Client: The target is gluconokinase from Pseudomonadota: MTAKPANAPLIIIVMGVSGCGKSSVASQLATDLKGHFKDGDELHPASNIDKMAAGTPLSDEDRQPWLEDVARYAASQAQTHGICVIACSALKQTYRQTLSTAGNVVFVFLEGSQEMIGSRMSRREGHFMPDSLLLSQFAALEDPRKEDNVVTVSIEDDIPTISHNAVLALRKHGFWPAPA

The starting minibinder is: RRLTPAARALLEVAWRDGFDLPPDLDGLVAFLAAPEIEALIGSPDRASRRRAFELFLRYRRDFARYF

Modelled complex:
């Protein structure tokens, strides 16, 4: 009897601005594809946690080792489980380039307008989340939509529907199932 | 239900770095305003502040499972 070749590992990074639902969609997508989910924010080194806990913004020099750890984690988990789905904002092209070193990486960009995301976050607590803070996320976003390993999915539906649309987009563009 | 300056700074930094936050901001504010969480956030001790941030990350993960 000959052993069947294993499928190539696949890494899916669900990306987008704060408030777009990255972690919820990534968790659902991992379930739908029978893969492993991880929130990339949980992989920060202690030095980054210390800075953020003190209220100090991270620099790109702080982020680079974290992004390299995310890439290594994703590669390892994709080897073990076949598919690893990571939630990570990945707002800049250089961040996406670092993450892409993990192997067979595809980004699922969750697209939503500033107005849609702002309305989801603006309750009676609007004084905590001012429009300028929301704007900072969109200002930092370097548009990924024309990059070869990115698929775009709207957030205008519920989480199960968004995940289903992501599966359809990944299949349509030949990313899932991963070619051998 | 008011956040201390330290708790607000923590959330603003997390937002700027692209962390997903739950849409239920009232619940998030209540979590961060809990006396034991506020004491950790405001602590001069680095390990205590790190623990507060790690509990915040866990709170986010648990919320994501109920979306």
């Amino acid at each position: 009897m000959t052993a069947k070749p294993a499928n190539a590992p696949l890494i899916i990074i669900v990306m987008g601005v704060s408030g777009c639902g990255k972690s919820s969609v990534a968790s659902q997508l991992a379930t739908d594809l029978k893969g492993h989910f991880k929130d990339g924010d949980e992989l920060h080194p202690a030095s980054n946690i210390d800075k953020m806990a003190a209220g100090t913004p991270l620099s790109d020099e702080d982020r680079q080792p974290w992004l390299e750890d995310v890439a290594r984690y994703a590669a390892s988990q994709a080897q073990t489980h076949g598919i690893c789905v990571i939630a990570c904002s990945a707002l800049k092209q250089t961040y996406r380039q670092t993450l892409s070193t993990a192997g067979n990486v595809v980004f699922v960009f969750l697209e939503g307008s500033q107005e849609m995301i702002g309305s989801r976050m603006s309750r009676r607590e609007g004084h905590f989340m001012p429009d300028s803070l929301l704007l900072s996320q969109f200002a930092a976003l370097e548009d990924p939509r024309k990059e070869d390993n990115v698929v775009t999915v709207s957030i205008e539906d519920d989480i199960p529907t968004i995940s289903h649309n992501a599966v359809l987009a990944l299949r349509k563009h030949g990313f899932w199932p991963a070619p051998a | 239900r008011r956040l201390t300056p330290a708790a607000r700074a923590l959330l603003e930094v997390a937002w700027r770095d692209g962390f997903d936050l739950p849409p239920d901001l009232d619940g998030l504010v209540a979590f961060l305003a809990a006396p034991e969480i506020e004491a950790l956030i405001g602590s001069p001790d680095r390990a205590s502040r790190r623990r507060a941030f790690e509990l915040f990350l866990r709170y986010r993960r648990d919320f994501a499972r109920y979306f």

How does it sit?

Consultant: All structures and outcomes here are computed, not measured. The binder's helix 1 lies against target Met52, Phe128 and Leu133. The following loop, including Phe19 and Asp20, meets the target's Ser18 to Ser23 stretch, Asp41 and His44. Helix 4 covers target Ile49, Met52 and Ala53, and its arginines pair with target Asp39, Asp41 and Asp50.

Client: What does the first trial, V13R/G18A, do?

Consultant: It is predicted to be severely damaging, with no reliable pose. Binder Val13 originally rests against target Met52, Gly55 and Thr56, while Gly18 hydrogen-bonds through its backbone to target Lys22. Arginine may be too bulky, or alanine may restrict the turn; the pair doesn't separate these possibilities.

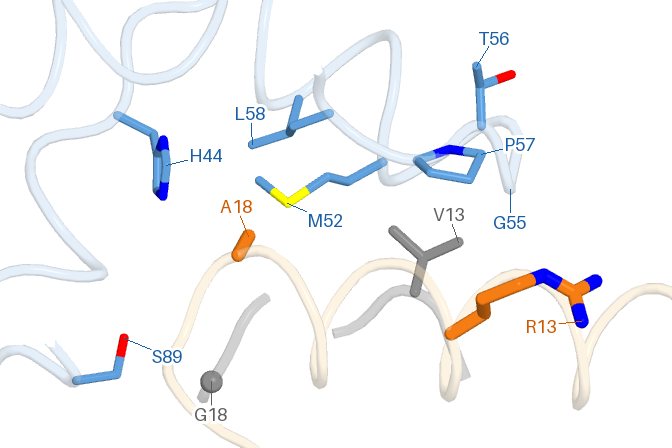
V13R/G18A overlaid on the earlier pose, with old side chains gray, new ones orange and target residues, including Met52, Gly55 and Thr56, blue. Each close-up shows one of several predicted models, with close polar atoms joined by dashes; the text counts only contacts that most of the models share.

Client: What about E12K/L25A?

Consultant: Predicted affinity falls. Binder position 12 touches target Leu133 with either charge. Shortening Leu25 trades target Met121 for Ser122 and Phe128, and binder Arg61 gains a salt bridge to target Glu42. Lost hydrophobic bulk could be responsible, but so could the charge reversal.

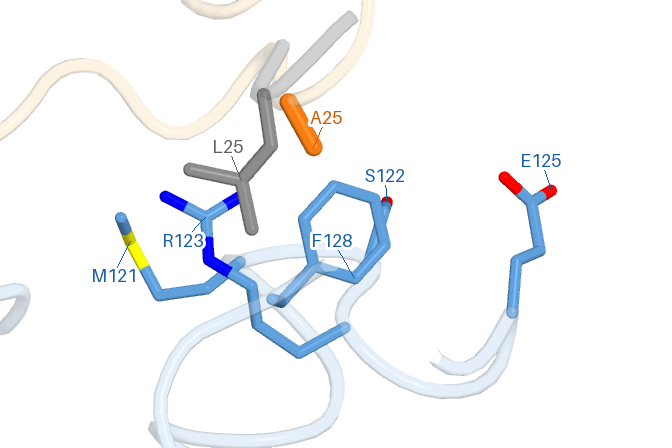
L25A near target Met121, Ser122 and Phe128.

Client: And P23W/F53K?

Consultant: The pair is expected to reduce affinity sharply, and no dependable placement emerges. In the starting design, binder Pro23 only grazes target Arg120 and Met121, whereas Phe53 covers Ile49, Met52 and Ala53. Lysine would suit that nonpolar patch poorly, though tryptophan could also disrupt the loop.

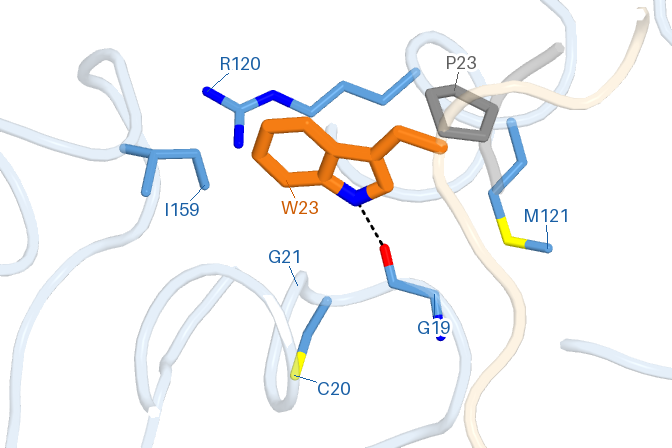
P23W beside target Arg120 and Met121.

Client: How does F19H fare?

Consultant: It is predicted to weaken binding greatly, leaving the pose uncertain. Binder Phe19 fits against target Asp41, His44 and Met52, with a backbone hydrogen bond to Ser18. Histidine keeps a ring but is more polar, so I infer that this site prefers a hydrophobic occupant.

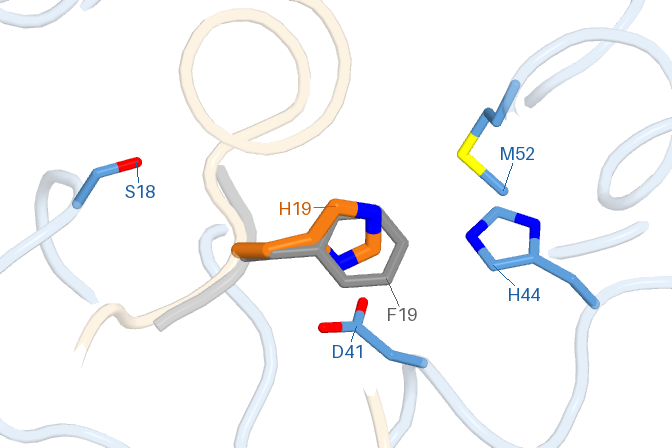
F19H among target Ser18, Asp41, His44 and Met52.

Client: What happens with L10I/P22L?

Consultant: Predicted affinity drops. Binder position 10 stays marginal, brushing target Met52 and now Ala53. Leu22 lies against target Gly19, Arg120 and Met121, where proline hardly reached Met121, while binder Arg60 stops packing against target Asp41. The added contacts don't explain the decline; losing proline's rigidity might.

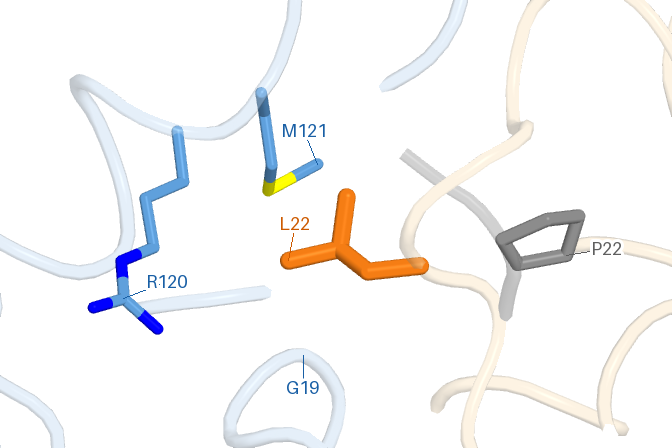
P22L beside target Gly19, Arg120 and Met121.

Client: And R50F?

Consultant: This edit is predicted to be very damaging. Binder Arg50 touches target Ile49 and forms a salt bridge with Asp50. Phenylalanine keeps Ile49 and adds Ala46, but cannot pair with the carboxylate. Elsewhere, binder Phe67 loses target Ile159, while Leu21 and Arg61 gain contacts. The charge pairing seems worth more than the extra packing.

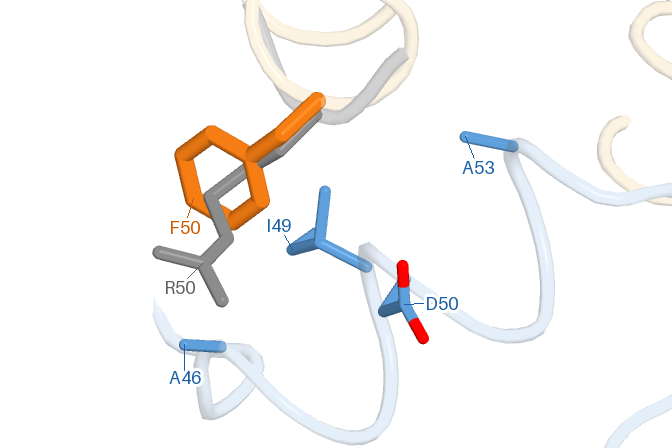
R50F near target Ala46, Ile49 and Asp50.

Client: What does A64R do?

Consultant: It is expected to enhance affinity and becomes the current lead. Binder Ala64 scarcely reaches target Ser23 and Ser24. Arginine lies along both and Phe37, and forms salt bridges with Asp39 and Glu42. Its length and positive charge plausibly suit this acidic edge.

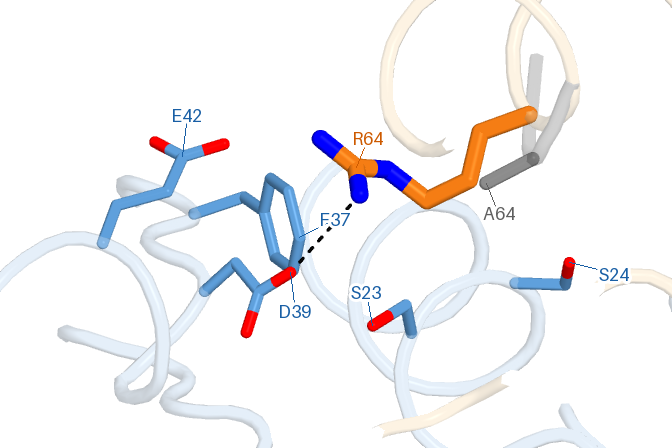
A64R with target Ser23, Ser24, Phe37, Asp39 and Glu42.

Client: What about R16Q/R60Y on that lead?

Consultant: Predicted affinity falls steeply. Binder Gln16 keeps the backbone bond to target Gln137 but loses arginine's contact with Leu133. Tyr60 offers target Asp39 and Asp41 hydrogen bonds in place of salt bridges, and binder Asp20's hydrogen bonding shifts. Weaker charge pairing is a likely contributor, though neither edit is isolated.

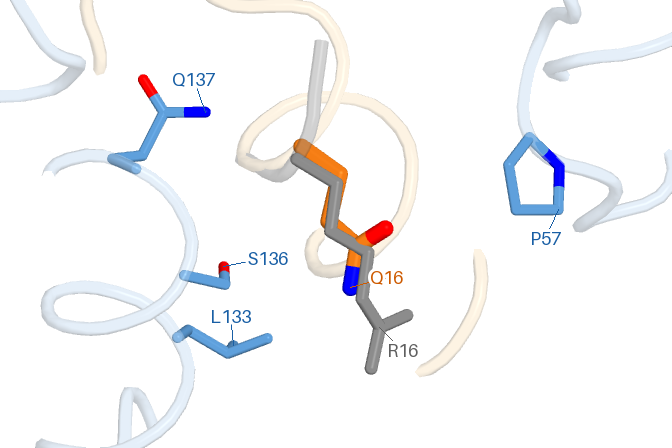
R16Q near target Leu133 and Gln137.

Client: And D20E/D24Y?

Consultant: Together they are predicted to weaken binding drastically, with no trustworthy pose. In the current lead, binder Asp20 hydrogen-bonds to the backbone of target Gly21, Lys22 and Ser23, and to Ser23's side chain. Binder Asp24 has no lasting target contact. Either edit could be upsetting the loop.

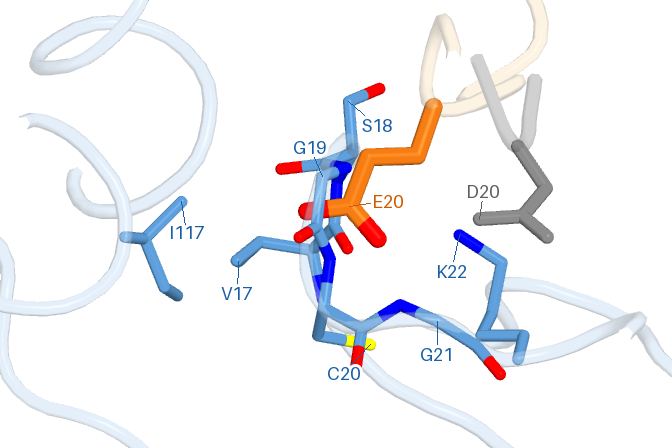
D20E overlaid on the earlier pose, near target Gly19, Gly21 and Lys22.

Client: What about D20E alone?

Consultant: It is predicted to be tolerated, without displacing the current lead. Glutamate loses the bond to target Gly21's backbone but keeps those to Lys22 and Ser23. Backbone amides there can apparently hold either carboxylate. That points to D24Y, alone or in combination, as the previous trial's problem.

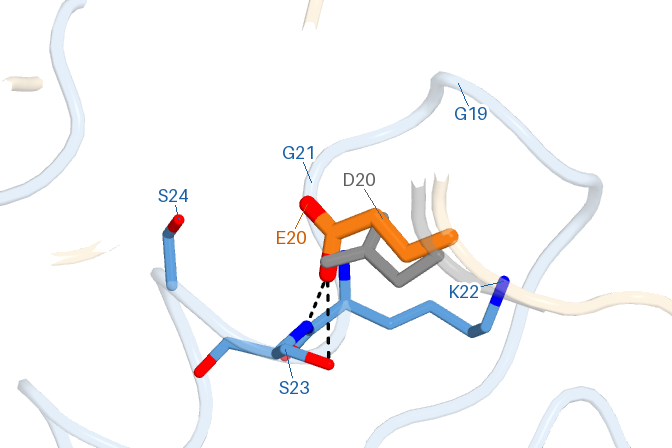
D20E against target Gly21, Lys22 and Ser23.

Client: How does F19I compare?

Consultant: Predicted affinity is about unchanged, so Phe19 stays. Isoleucine keeps the contacts with target Ser18, Asp41 and Met52 but loses His44. Binder Arg16 and Asp17 pick up target Pro57, while Gly18 and Asp20 each lose a contact. Alongside F19H, this suggests that hydrophobicity matters more than a ring.

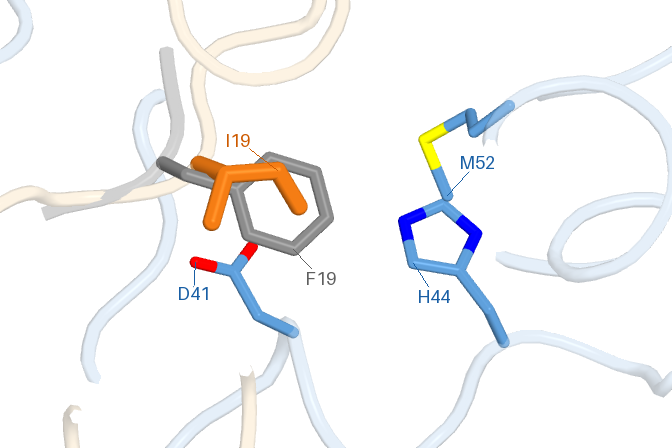
F19I beside target Asp41, His44 and Met52.

Client: And W15I/D17E?

Consultant: This pair is predicted to be advantageous, and both edits enter the current lead. Binder Trp15 spreads over target Ser18, Met121, Met129, Leu133, Leu134 and Gln137; isoleucine keeps just the Leu133 packing and the backbone bond to Gln137. Glu17 retains aspartate's contacts with target Leu58 and Arg63, adding Met52 and a bond to Leu58's backbone. Binder Asp20 also gains a salt bridge to target Lys22. Glutamate's longer reach may help, but the credit cannot be divided.

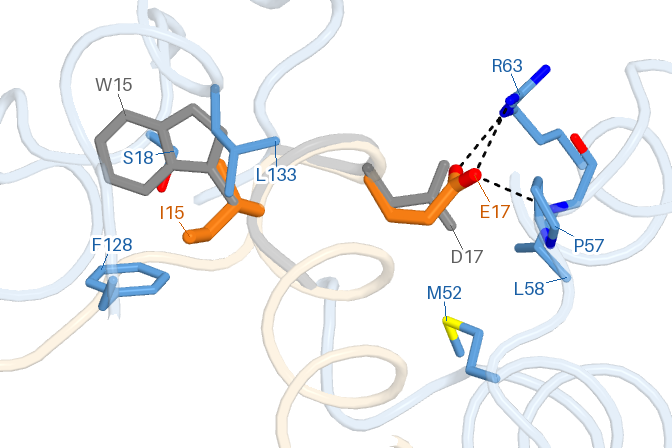
W15I/D17E with target Met52, Leu58, Arg63 and Leu133.

Client: What does R8L/R60V do?

Consultant: It is expected to reduce affinity. Binder position 8 makes no persistent contact before or after. Valine at 60 gives up the salt bridges to target Asp39 and Asp41, and binder Phe19, Asp20 and Arg64 each lose a contact. As with tyrosine, removing this charge looks costly, although again another edit accompanies it.

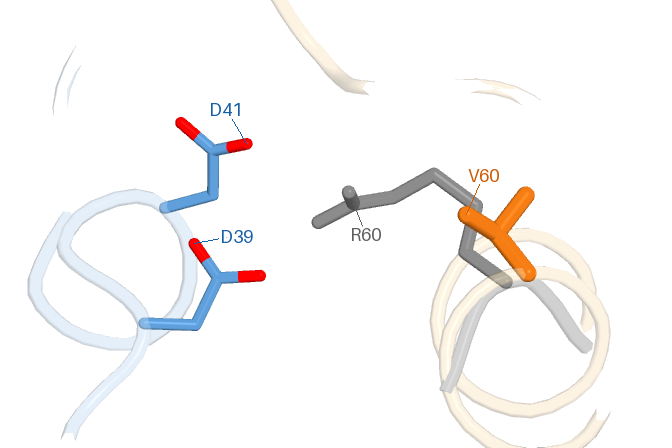
R60V opposite target Asp39 and Asp41.

Client: And D20E/E54Y?

Consultant: Predicted affinity rises, and both edits are carried forward. Binder Glu20 bonds to the backbone of target Gly19, Gly21 and Lys22, and through its own backbone to Asp41, giving up the Lys22 salt bridge and Ser23 bonds. Tyr54 lies against target Ile49, where glutamate had no stable contact. Binder Ile15 adds a backbone bond to target Ser18. Tyrosine's nonpolar contact is a plausible contributor, but D20E was neutral on a different lead, so neither is isolated here.

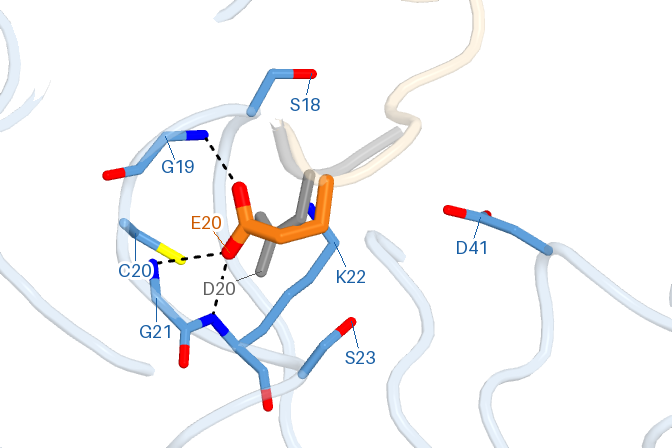
D20E among target Gly19, Gly21, Lys22 and Asp41.

Client: What about L25I/V29I?

Consultant: Little change in affinity is predicted, and the current lead stands. Binder position 25 still touches target Met121 and Phe128, and position 29 still touches Phe128. This patch seems to accept similar aliphatic side chains.

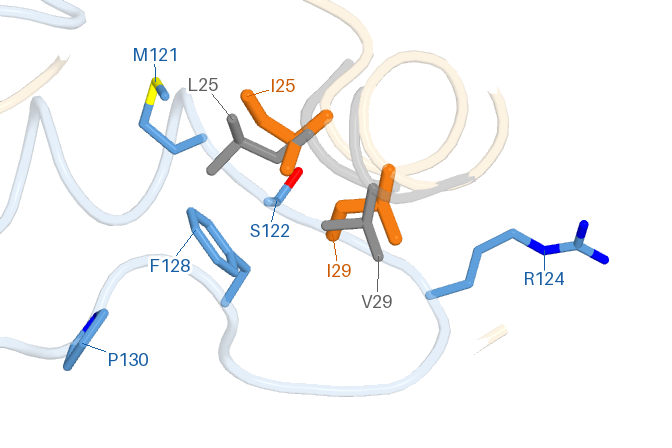
L25I/V29I against target Met121 and Phe128.

Client: Which design comes out best?

Consultant: The one carrying W15I/D17E/D20E/E54Y/A64R, with a confidently modelled interface and far stronger predicted binding than the start: RRLTPAARALLEVAIREGFELPPDLDGLVAFLAAPEIEALIGSPDRASRRRAFYLFLRYRRDFRRYF

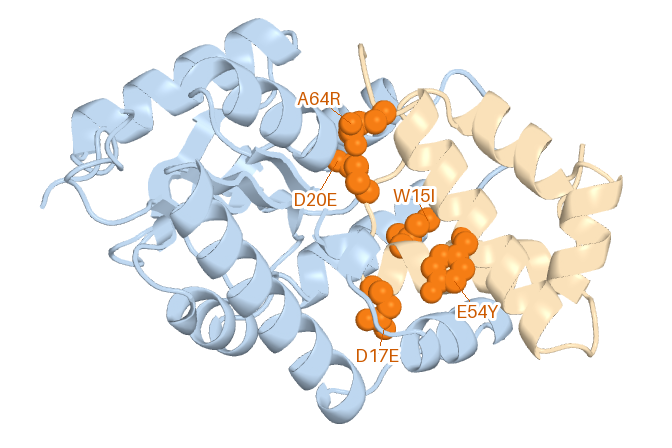
The final complex, with the target pale blue, the binder pale orange and the changed side chains as orange spheres.

Client: So what does this target want from a binder?

Consultant: The predictions favor hydrophobic side chains at binder 19, against target Met52, and at 53 and 54, around target Ile49. Aliphatic residues suit binder 13, 15, 25 and 29, facing target Met52, Leu133, Met121 and Phe128. Acids suit binder 17, opposite target Arg63, and 20, against the backbone around target Gly21.

They also favor arginine at binder 50, facing target Asp50, and 60, facing Asp39 and Asp41. Arg64 helps on its own, although the final model keeps its packing against target Ser23, Ser24 and Phe37 without the salt bridges.

They argue against histidine at binder 19 and phenylalanine at 50. With less certainty, because the edits come in pairs, they disfavor losing Arg60, placing charges at 13 or 53, and enlarging the binder's loop residues 18 and 22 to 24.